We start with an antibody Fv, made of a heavy and a light variable domain, set against an FeS cluster biogenesis domain-containing protein from Lactobacillales.

The starting design: VH: QVQLVQSGAEVKKPGASVKVSCKAFGYTFTDGLMHWVRQAPGQGLEWVGWIVPESDITNYAQKFQGRVTMTRDTSISTAYMELSRLRSDDTAVYYCARADEETPNDRIWGQGTMVTVSS VL: DIQMTQSPSSVSASVGDRVTIACRASESISVELNWYQQRPGKAPQLLIYAASKLQSGVPSRFSGSGSGTDFTLTINSLQPEDFATYYCQQVGVTTRTFGGGTKLEIK

The target: MKLFFSNKAINKLQSLSQLEHICLNDTQYLHISNEQEVDLVLRTNETDFSAYDEVLETHIGQVHVRKSALKFLGHDNRIDFDDFRQVFVLIVDGHVMNDNIYLQKAS

Every structure and outcome here is computed, not measured in a lab. Binder residues carry H: or L: for the heavy or light chain, and target residues have no prefix. Numbering runs sequentially along each chain instead of following an antibody scheme.

The design sits across the target's stretch from Val55 to His64. H:Leu33, H:Trp50 and H:Val52 gather around His59, H:Arg107 forms a salt bridge with Glu57, and L:Arg96 hydrogen-bonds to the backbone of Thr58 and His59. On one flank, H:Asp31 pairs with Lys2 and H:Glu54 with Arg78. On the other, CDR-L1 meets His21, Phe49 and His64.

Q: With H:P104T + L:S30D, is predicted binding tightened or loosened?

A: Loosened, by the look of it. H:Pro104 in CDR-H3 only grazes Met1 and Glu57, while L:Ser30 rests against His21 and Phe49. The variant cannot be placed reliably, so its contacts are unknown. A carboxylate may sit poorly beside Phe49, or the loop may miss proline's stiffness, but this round cannot separate the two.

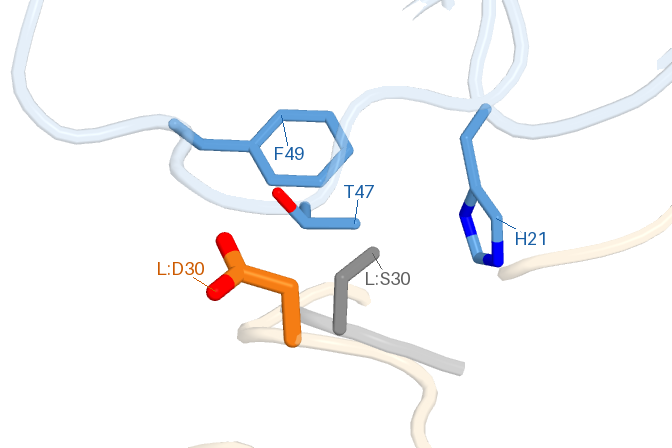
L:S30D is shown with the old side chain in gray, the new one in orange, and the target's His21, Thr47 and Phe49 in blue. These views use one predicted model apiece and draw its polar contacts as dashes; only those that persist from model to model count as bonds in the text.

Q: How does L:V91I compare with the starting design in predicted affinity?

A: It falls short. L:Val91 in CDR-L3 lies against Gln62, and their backbones are hydrogen-bonded. Isoleucine adds just one carbon, yet no dependable pose emerges, which suggests there is little spare room here.

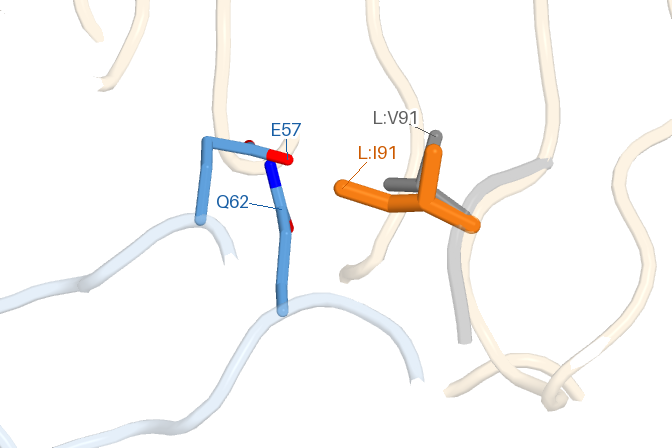
The L:V91I variant is laid onto the earlier pose, beside the target's Glu57 and Gln62.

Q: Which label does the prediction give L:G92R: beneficial, detrimental or neutral?

A: Detrimental. L:Gly92 makes only faint contact with His21 and Ile60, and the arginine variant has no trustworthy placement. A long, charged side chain may be too much for this part of CDR-L3.

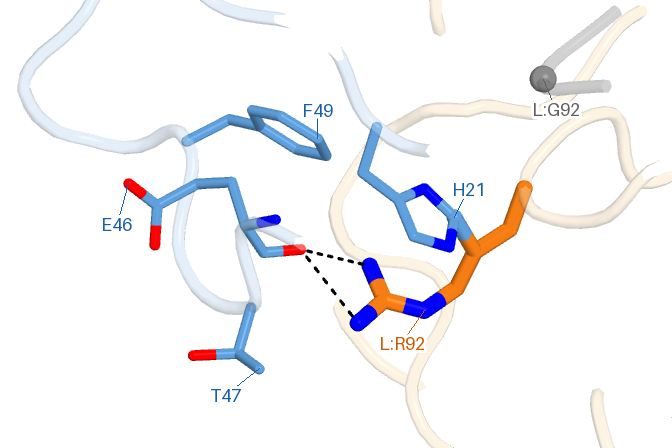
L:G92R appears with the target's His21, Glu46, Thr47 and Phe49.

Q: Does L:A50Y + L:V91S tighten or loosen the modelled binding?

A: It appears to loosen it. L:Ala50 in CDR-L2 brushes Val55 and Gln62, and L:Val91 packs against that same glutamine. Tyrosine could crowd the site and serine could leave it underfilled, but with the pose uncertain, neither mutation can be singled out.

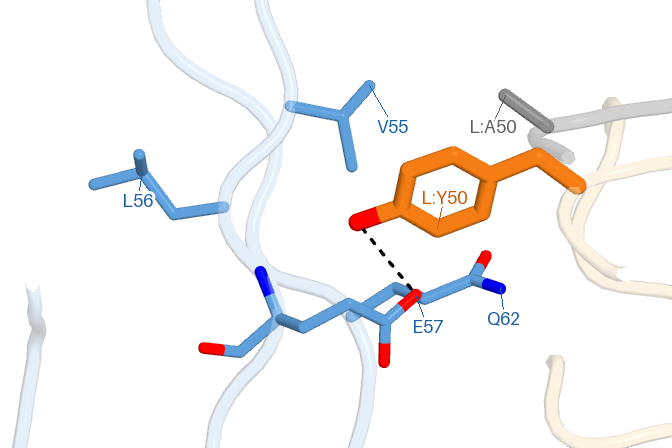
L:A50Y is drawn near the target's Val55, Leu56, Glu57 and Gln62.

Q: Where does L:V93K stand against the starting design in expected affinity?

A: It matches it closely, so we keep the starting design. The CDR-L3 valine skims Ile60 and Gly61, and lysine does likewise while just reaching Glu20. Elsewhere, H:Glu54 gains a salt bridge with Lys2 but nears the like charge of Asp76, and L:Ser30 comes off Phe49. Position 93 seems to contribute little with either side chain.

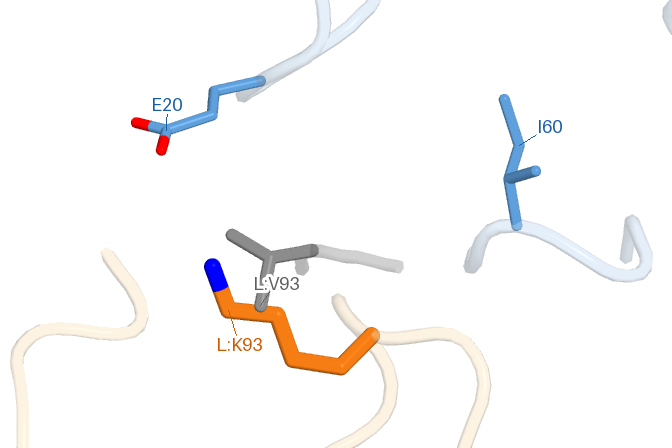
L:V93K is shown alongside the target's Glu20 and Ile60.

Q: Choose one label for L:T94S: beneficial, detrimental or neutral?

A: Beneficial, as predicted, and the mutation is carried forward. Threonine at this CDR-L3 position leans on Ile60. Serine keeps that contact and adds a hydrogen bond to the His59 backbone, perhaps because shedding a methyl group lets it fit the target loop more closely. L:Glu32 also gains packing against Phe49.

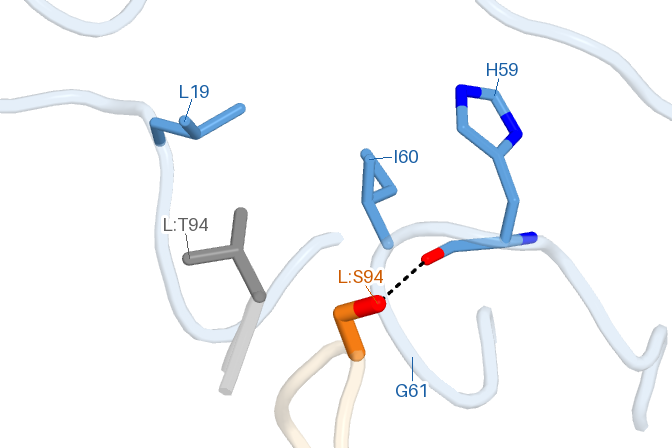
L:T94S is seen with the target's Leu19, His59, Ile60 and Gly61.

Q: With H:W50Q + L:K53Y, is binding expected to be tighter or looser?

A: Looser than in the best design so far, it seems. In CDR-H2, glutamine keeps tryptophan's packing against His59 and hydrogen-bonds to its backbone. In CDR-L2, lysine's hydrogen bonds to the backbone of Phe49 and Tyr52 give way to a tyrosine that hardly reaches Tyr52 and Asp53. L:Ser94 also loses its bond to His59. These losses may explain the result, though either mutation could be responsible.

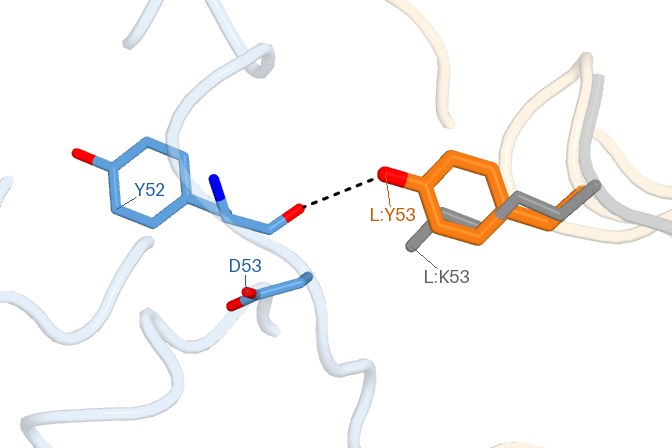
L:K53Y is shown by the target's Tyr52 and Asp53, with the old binder laid onto the new pose.

Q: How does H:L33F + L:G92S compare with the best design so far in computed affinity?

A: It outperforms it, and both mutations stay. Leucine in CDR-H1 covers Thr58 and His59, and the broader phenylalanine ring extends to Glu57 as well. L:Ser92, like the glycine before it, touches the target only lightly. Hydrogen bonds form from H:Trp50 to the His59 backbone and from L:Glu32 to His64, while the links from H:His35 to Glu57 and H:Glu54 to Lys2 drop away. The ring is a tempting explanation, but the gain belongs to the pair.

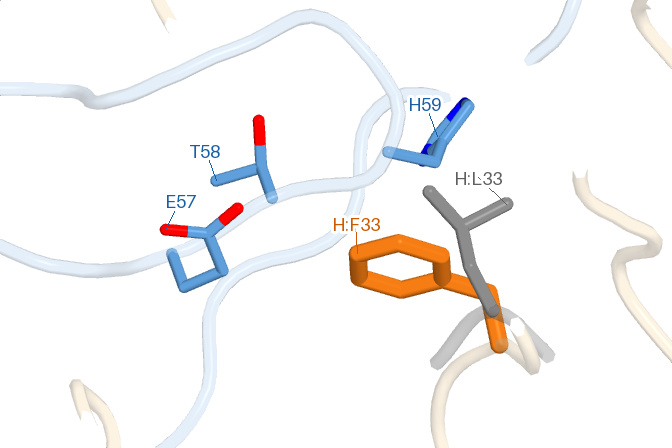
H:L33F is shown by the target's Glu57, Thr58 and His59, with the old binder laid onto the new pose.

Q: Is L:E32S + L:S94L predicted to be beneficial, detrimental or neutral?

A: Detrimental. L:Glu32 in CDR-L1 hydrogen-bonds to His21 and His64 and packs against both, whereas the short serine scarcely meets Gln62 and His64. At L:Ser94, what is by now a backbone-to-backbone bond with Ile60 becomes simple packing with leucine. Both sites give up polar contacts, so both may contribute.

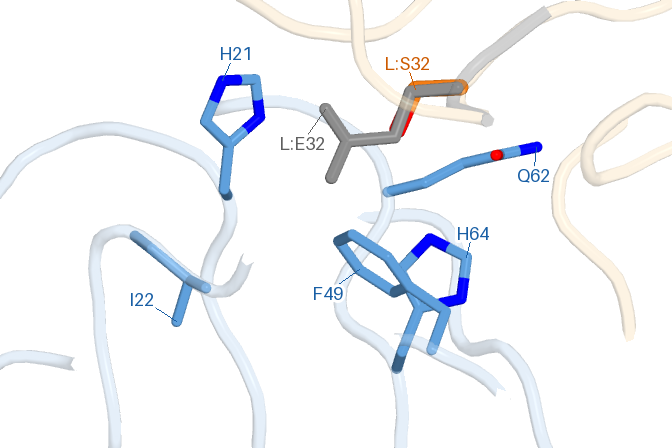
L:E32S is drawn among the target's His21, Phe49, Gln62 and His64.

Q: With L:K53R, is predicted binding tightened or loosened?

A: Seemingly neither, so lysine stays. Both side chains lie against Val55, and arginine adds hydrogen bonds to the backbone of Tyr52 and Asp53. Either long, basic residue appears to suit this CDR-L2 position, and the added bonds bring no evident gain.

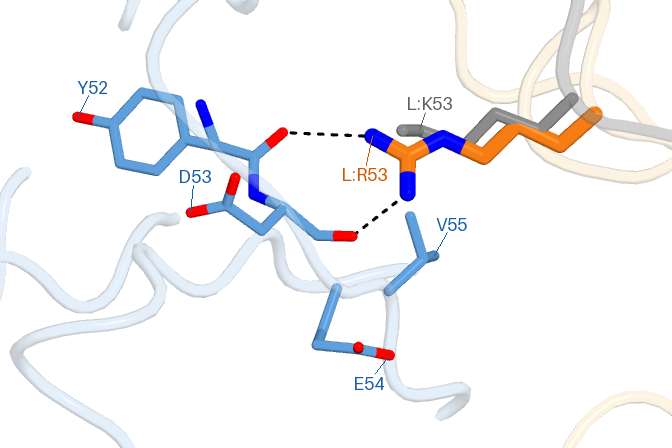
L:K53R appears beside the target's Tyr52, Asp53, Glu54 and Val55.

Q: How does L:R96Q measure up to the best design so far in predicted affinity?

A: It falls far short. This CDR-L3 arginine forms a salt bridge with Glu57 while bonding to the backbone of Thr58 and His59. Glutamine, shorter and uncharged, merely brushes Thr58 and Gly61. L:Ser94 also loses its bond to Ile60, and L:Lys53 comes off Val55, suggesting that the arginine helps seat the wider interface.

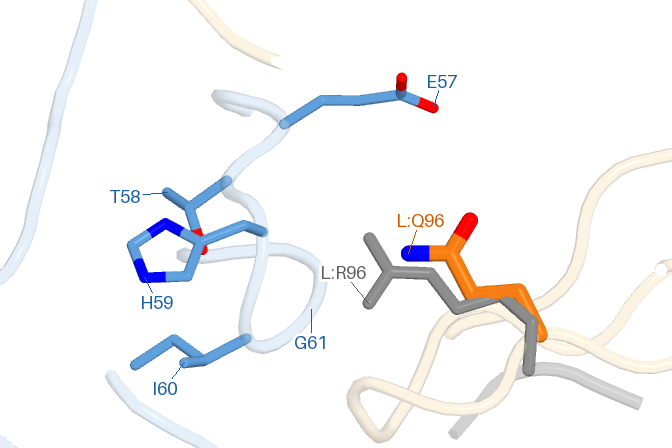
L:R96Q is shown against the target's stretch from Glu57 to Gly61.

Q: Which label fits H:H35K: beneficial, detrimental or neutral?

A: Strongly detrimental, according to the prediction. In the best design so far, this CDR-H1 histidine has no consistent target contact, and lysine only just reaches Glu57. The contacts do not explain so large a drop. One possibility is that the histidine supports the binder's own packing.

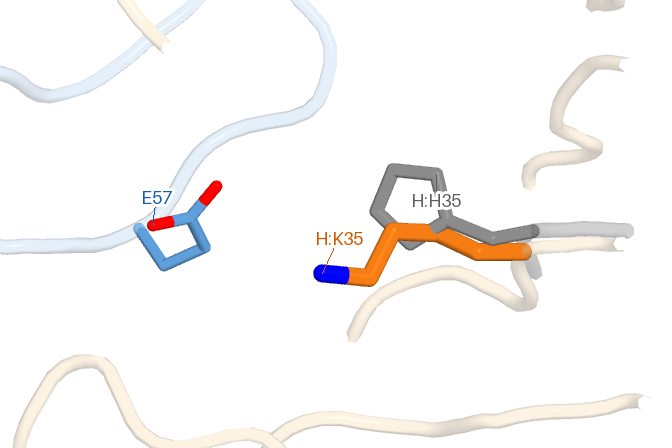
H:H35K is drawn with the target's Glu57.

Q: Does H:I57T + L:I29N tighten or loosen the computed binding?

A: It loosens it greatly, by the look of it. In CDR-H2, packing against Asn7 becomes a hydrogen bond to it. In CDR-L1, isoleucine and asparagine alike only graze His21. H:Glu101 even gains contacts with Phe4, Thr58 and His59, so the interface offers no clear cause. L:Ile29 may brace its loop from within, but neither mutation is tested alone.

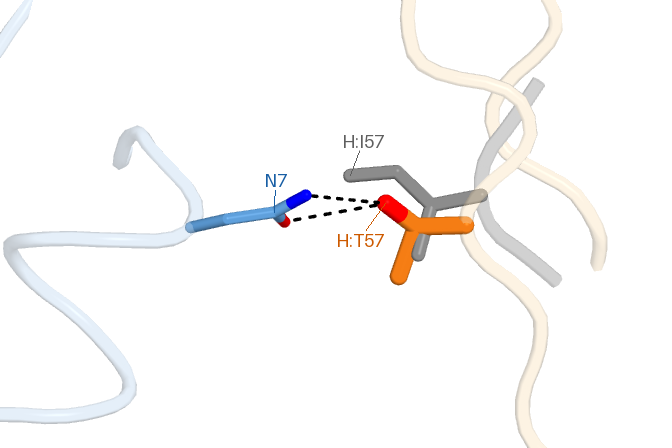
H:I57T is seen next to the target's Asn7.

Q: Where does L:S30H stand against the best design so far in modelled affinity?

A: It comes out ahead, and we carry it forward. Serine hydrogen-bonds to His21 and lies against His21 and Phe49. Histidine gives up the bond but spreads the packing to Thr47, so its ring plausibly fills this patch better. Elsewhere, H:His35 regains its bond to Glu57 and H:Asn105 settles against Val55, while L:Glu32 loses its packing with His21.

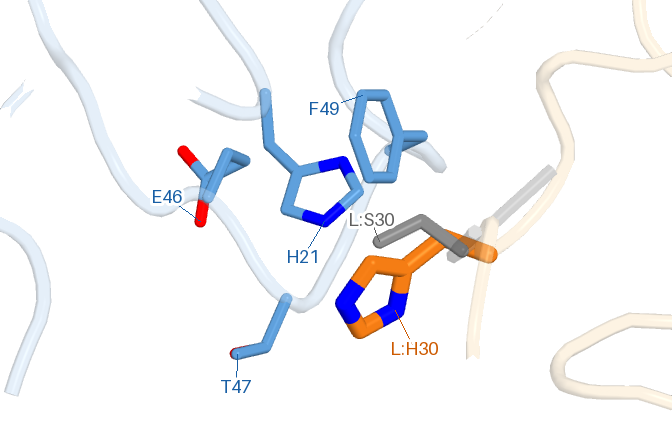
L:S30H is shown with the target's His21, Glu46, Thr47 and Phe49.

Q: Choose one label for L:V91H: beneficial, detrimental or neutral?

A: Detrimental, by a wide predicted margin. Histidine keeps valine's packing and backbone bond with Gln62, and it also reaches Glu57 and hydrogen-bonds to it. However, H:His35 loses its own bond to Glu57, and H:Asn105 no longer packs against Val55. As with isoleucine, the likely trouble is size: a larger side chain can make new contacts while disturbing its neighbors.

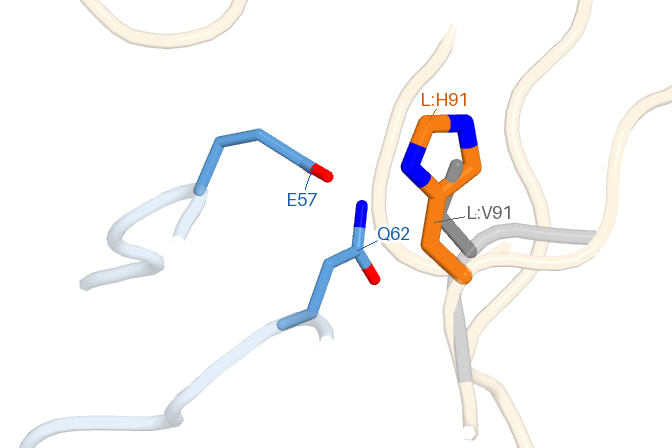
L:V91H appears with the target's Glu57 and Gln62.

Q: With L:E32T, is binding expected to tighten or loosen?

A: It is expected to loosen sharply. Glutamate bonds to His21 and His64 and rests against Phe49 and His64, whereas threonine makes only glancing contact with Phe49, Gln62 and His64. L:Ser92 picks up a bond to His21, but H:Asn105 and L:Lys53 lose contacts with Val55. Together with the earlier serine, this suggests that a short hydroxyl side chain cannot replace glutamate's reach and charge.

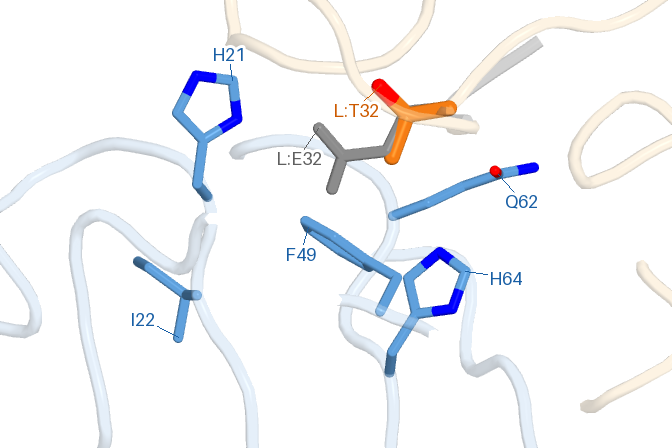
L:E32T is drawn among the target's His21, Phe49, Gln62 and His64.

Q: How does L:H30Y + L:V91H compare with the best design so far in predicted affinity?

A: It falls far below it. Tyrosine keeps Phe49 and bonds to its backbone, but trades His21 and Thr47 for His64. L:His91 packs against Gly61 and Gln62 and hydrogen-bonds to the latter, without valine's backbone pairing. The whole pose shifts: H:Phe33 leaves Glu57 and meets Ile10 and Ile60, and H:Asp31 loses its salt bridge with Lys2. Since L:V91H does badly alone, we cannot judge the tyrosine from this round.

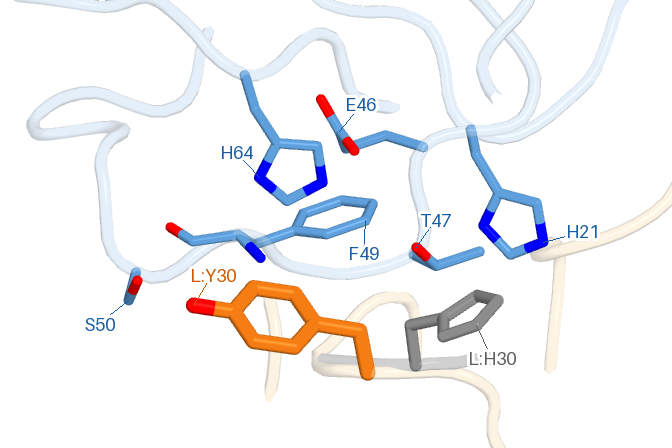
L:H30Y is shown with the target's His21, Thr47, Phe49 and His64.

Q: Is the computed effect of L:R96N beneficial, detrimental or neutral?

A: Heavily detrimental. Where arginine holds Glu57 and the backbone of Thr58 and His59, the asparagine variant yields no reliable pose. As with glutamine, a neutral amide probably lacks the length and positive charge this site calls for.

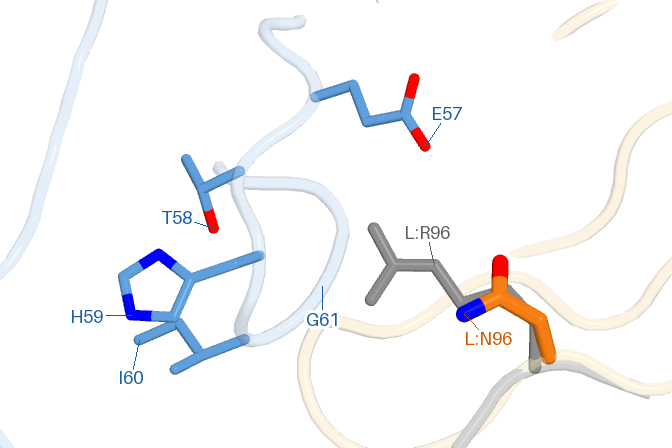
The L:R96N variant is laid onto the earlier pose, along the target's stretch from Glu57 to Gly61.

The best design overall carries H:L33F + L:S30H + L:G92S + L:T94S. It is predicted to bind far better than the starting design, and its interface is modelled with confidence.

Its sequence: VH: QVQLVQSGAEVKKPGASVKVSCKAFGYTFTDGFMHWVRQAPGQGLEWVGWIVPESDITNYAQKFQGRVTMTRDTSISTAYMELSRLRSDDTAVYYCARADEETPNDRIWGQGTMVTVSS VL: DIQMTQSPSSVSASVGDRVTIACRASESIHVELNWYQQRPGKAPQLLIYAASKLQSGVPSRFSGSGSGTDFTLTINSLQPEDFATYYCQQVSVSTRTFGGGTKLEIK

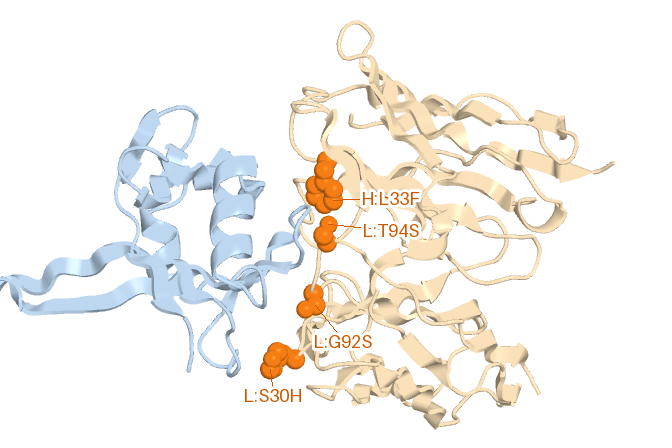
The whole final complex shows the target in pale blue, the binder in pale orange, and the side chains that differ from the start as orange spheres.

So what does this target want from a binder? The predictions favor a close hold on the stretch from Glu57 to Gln62. Arginine at L:96 supplies the charge for Glu57 and the hydrogen bonds for the backbone beside it, joined at Glu57 by H:Arg107 and H:His35. Aromatic rings at H:33 and H:50 cover His59, although neither is tested alone. CDR-L3 does best with compact residues: valine at L:91, serine at L:94, and a small residue such as serine at L:92.

At the neighboring patch of His21, Phe49 and His64, the predictions favor glutamate at L:32 to reach the histidines, and histidine at L:30 to broaden the packing. There is some freedom at L:53, which accepts lysine or arginine, and at L:93, which accepts valine or lysine.

They argue against neutral amides at L:96, short hydroxyl side chains at L:32, extra bulk at L:91, arginine at L:92, lysine at H:35, and making H:Ile57 and L:Ile29 polar together. A new hydrogen bond is not enough to expect a gain, and the favored mutations are those that refine the fit while leaving L:Arg96 and L:Glu32 in place.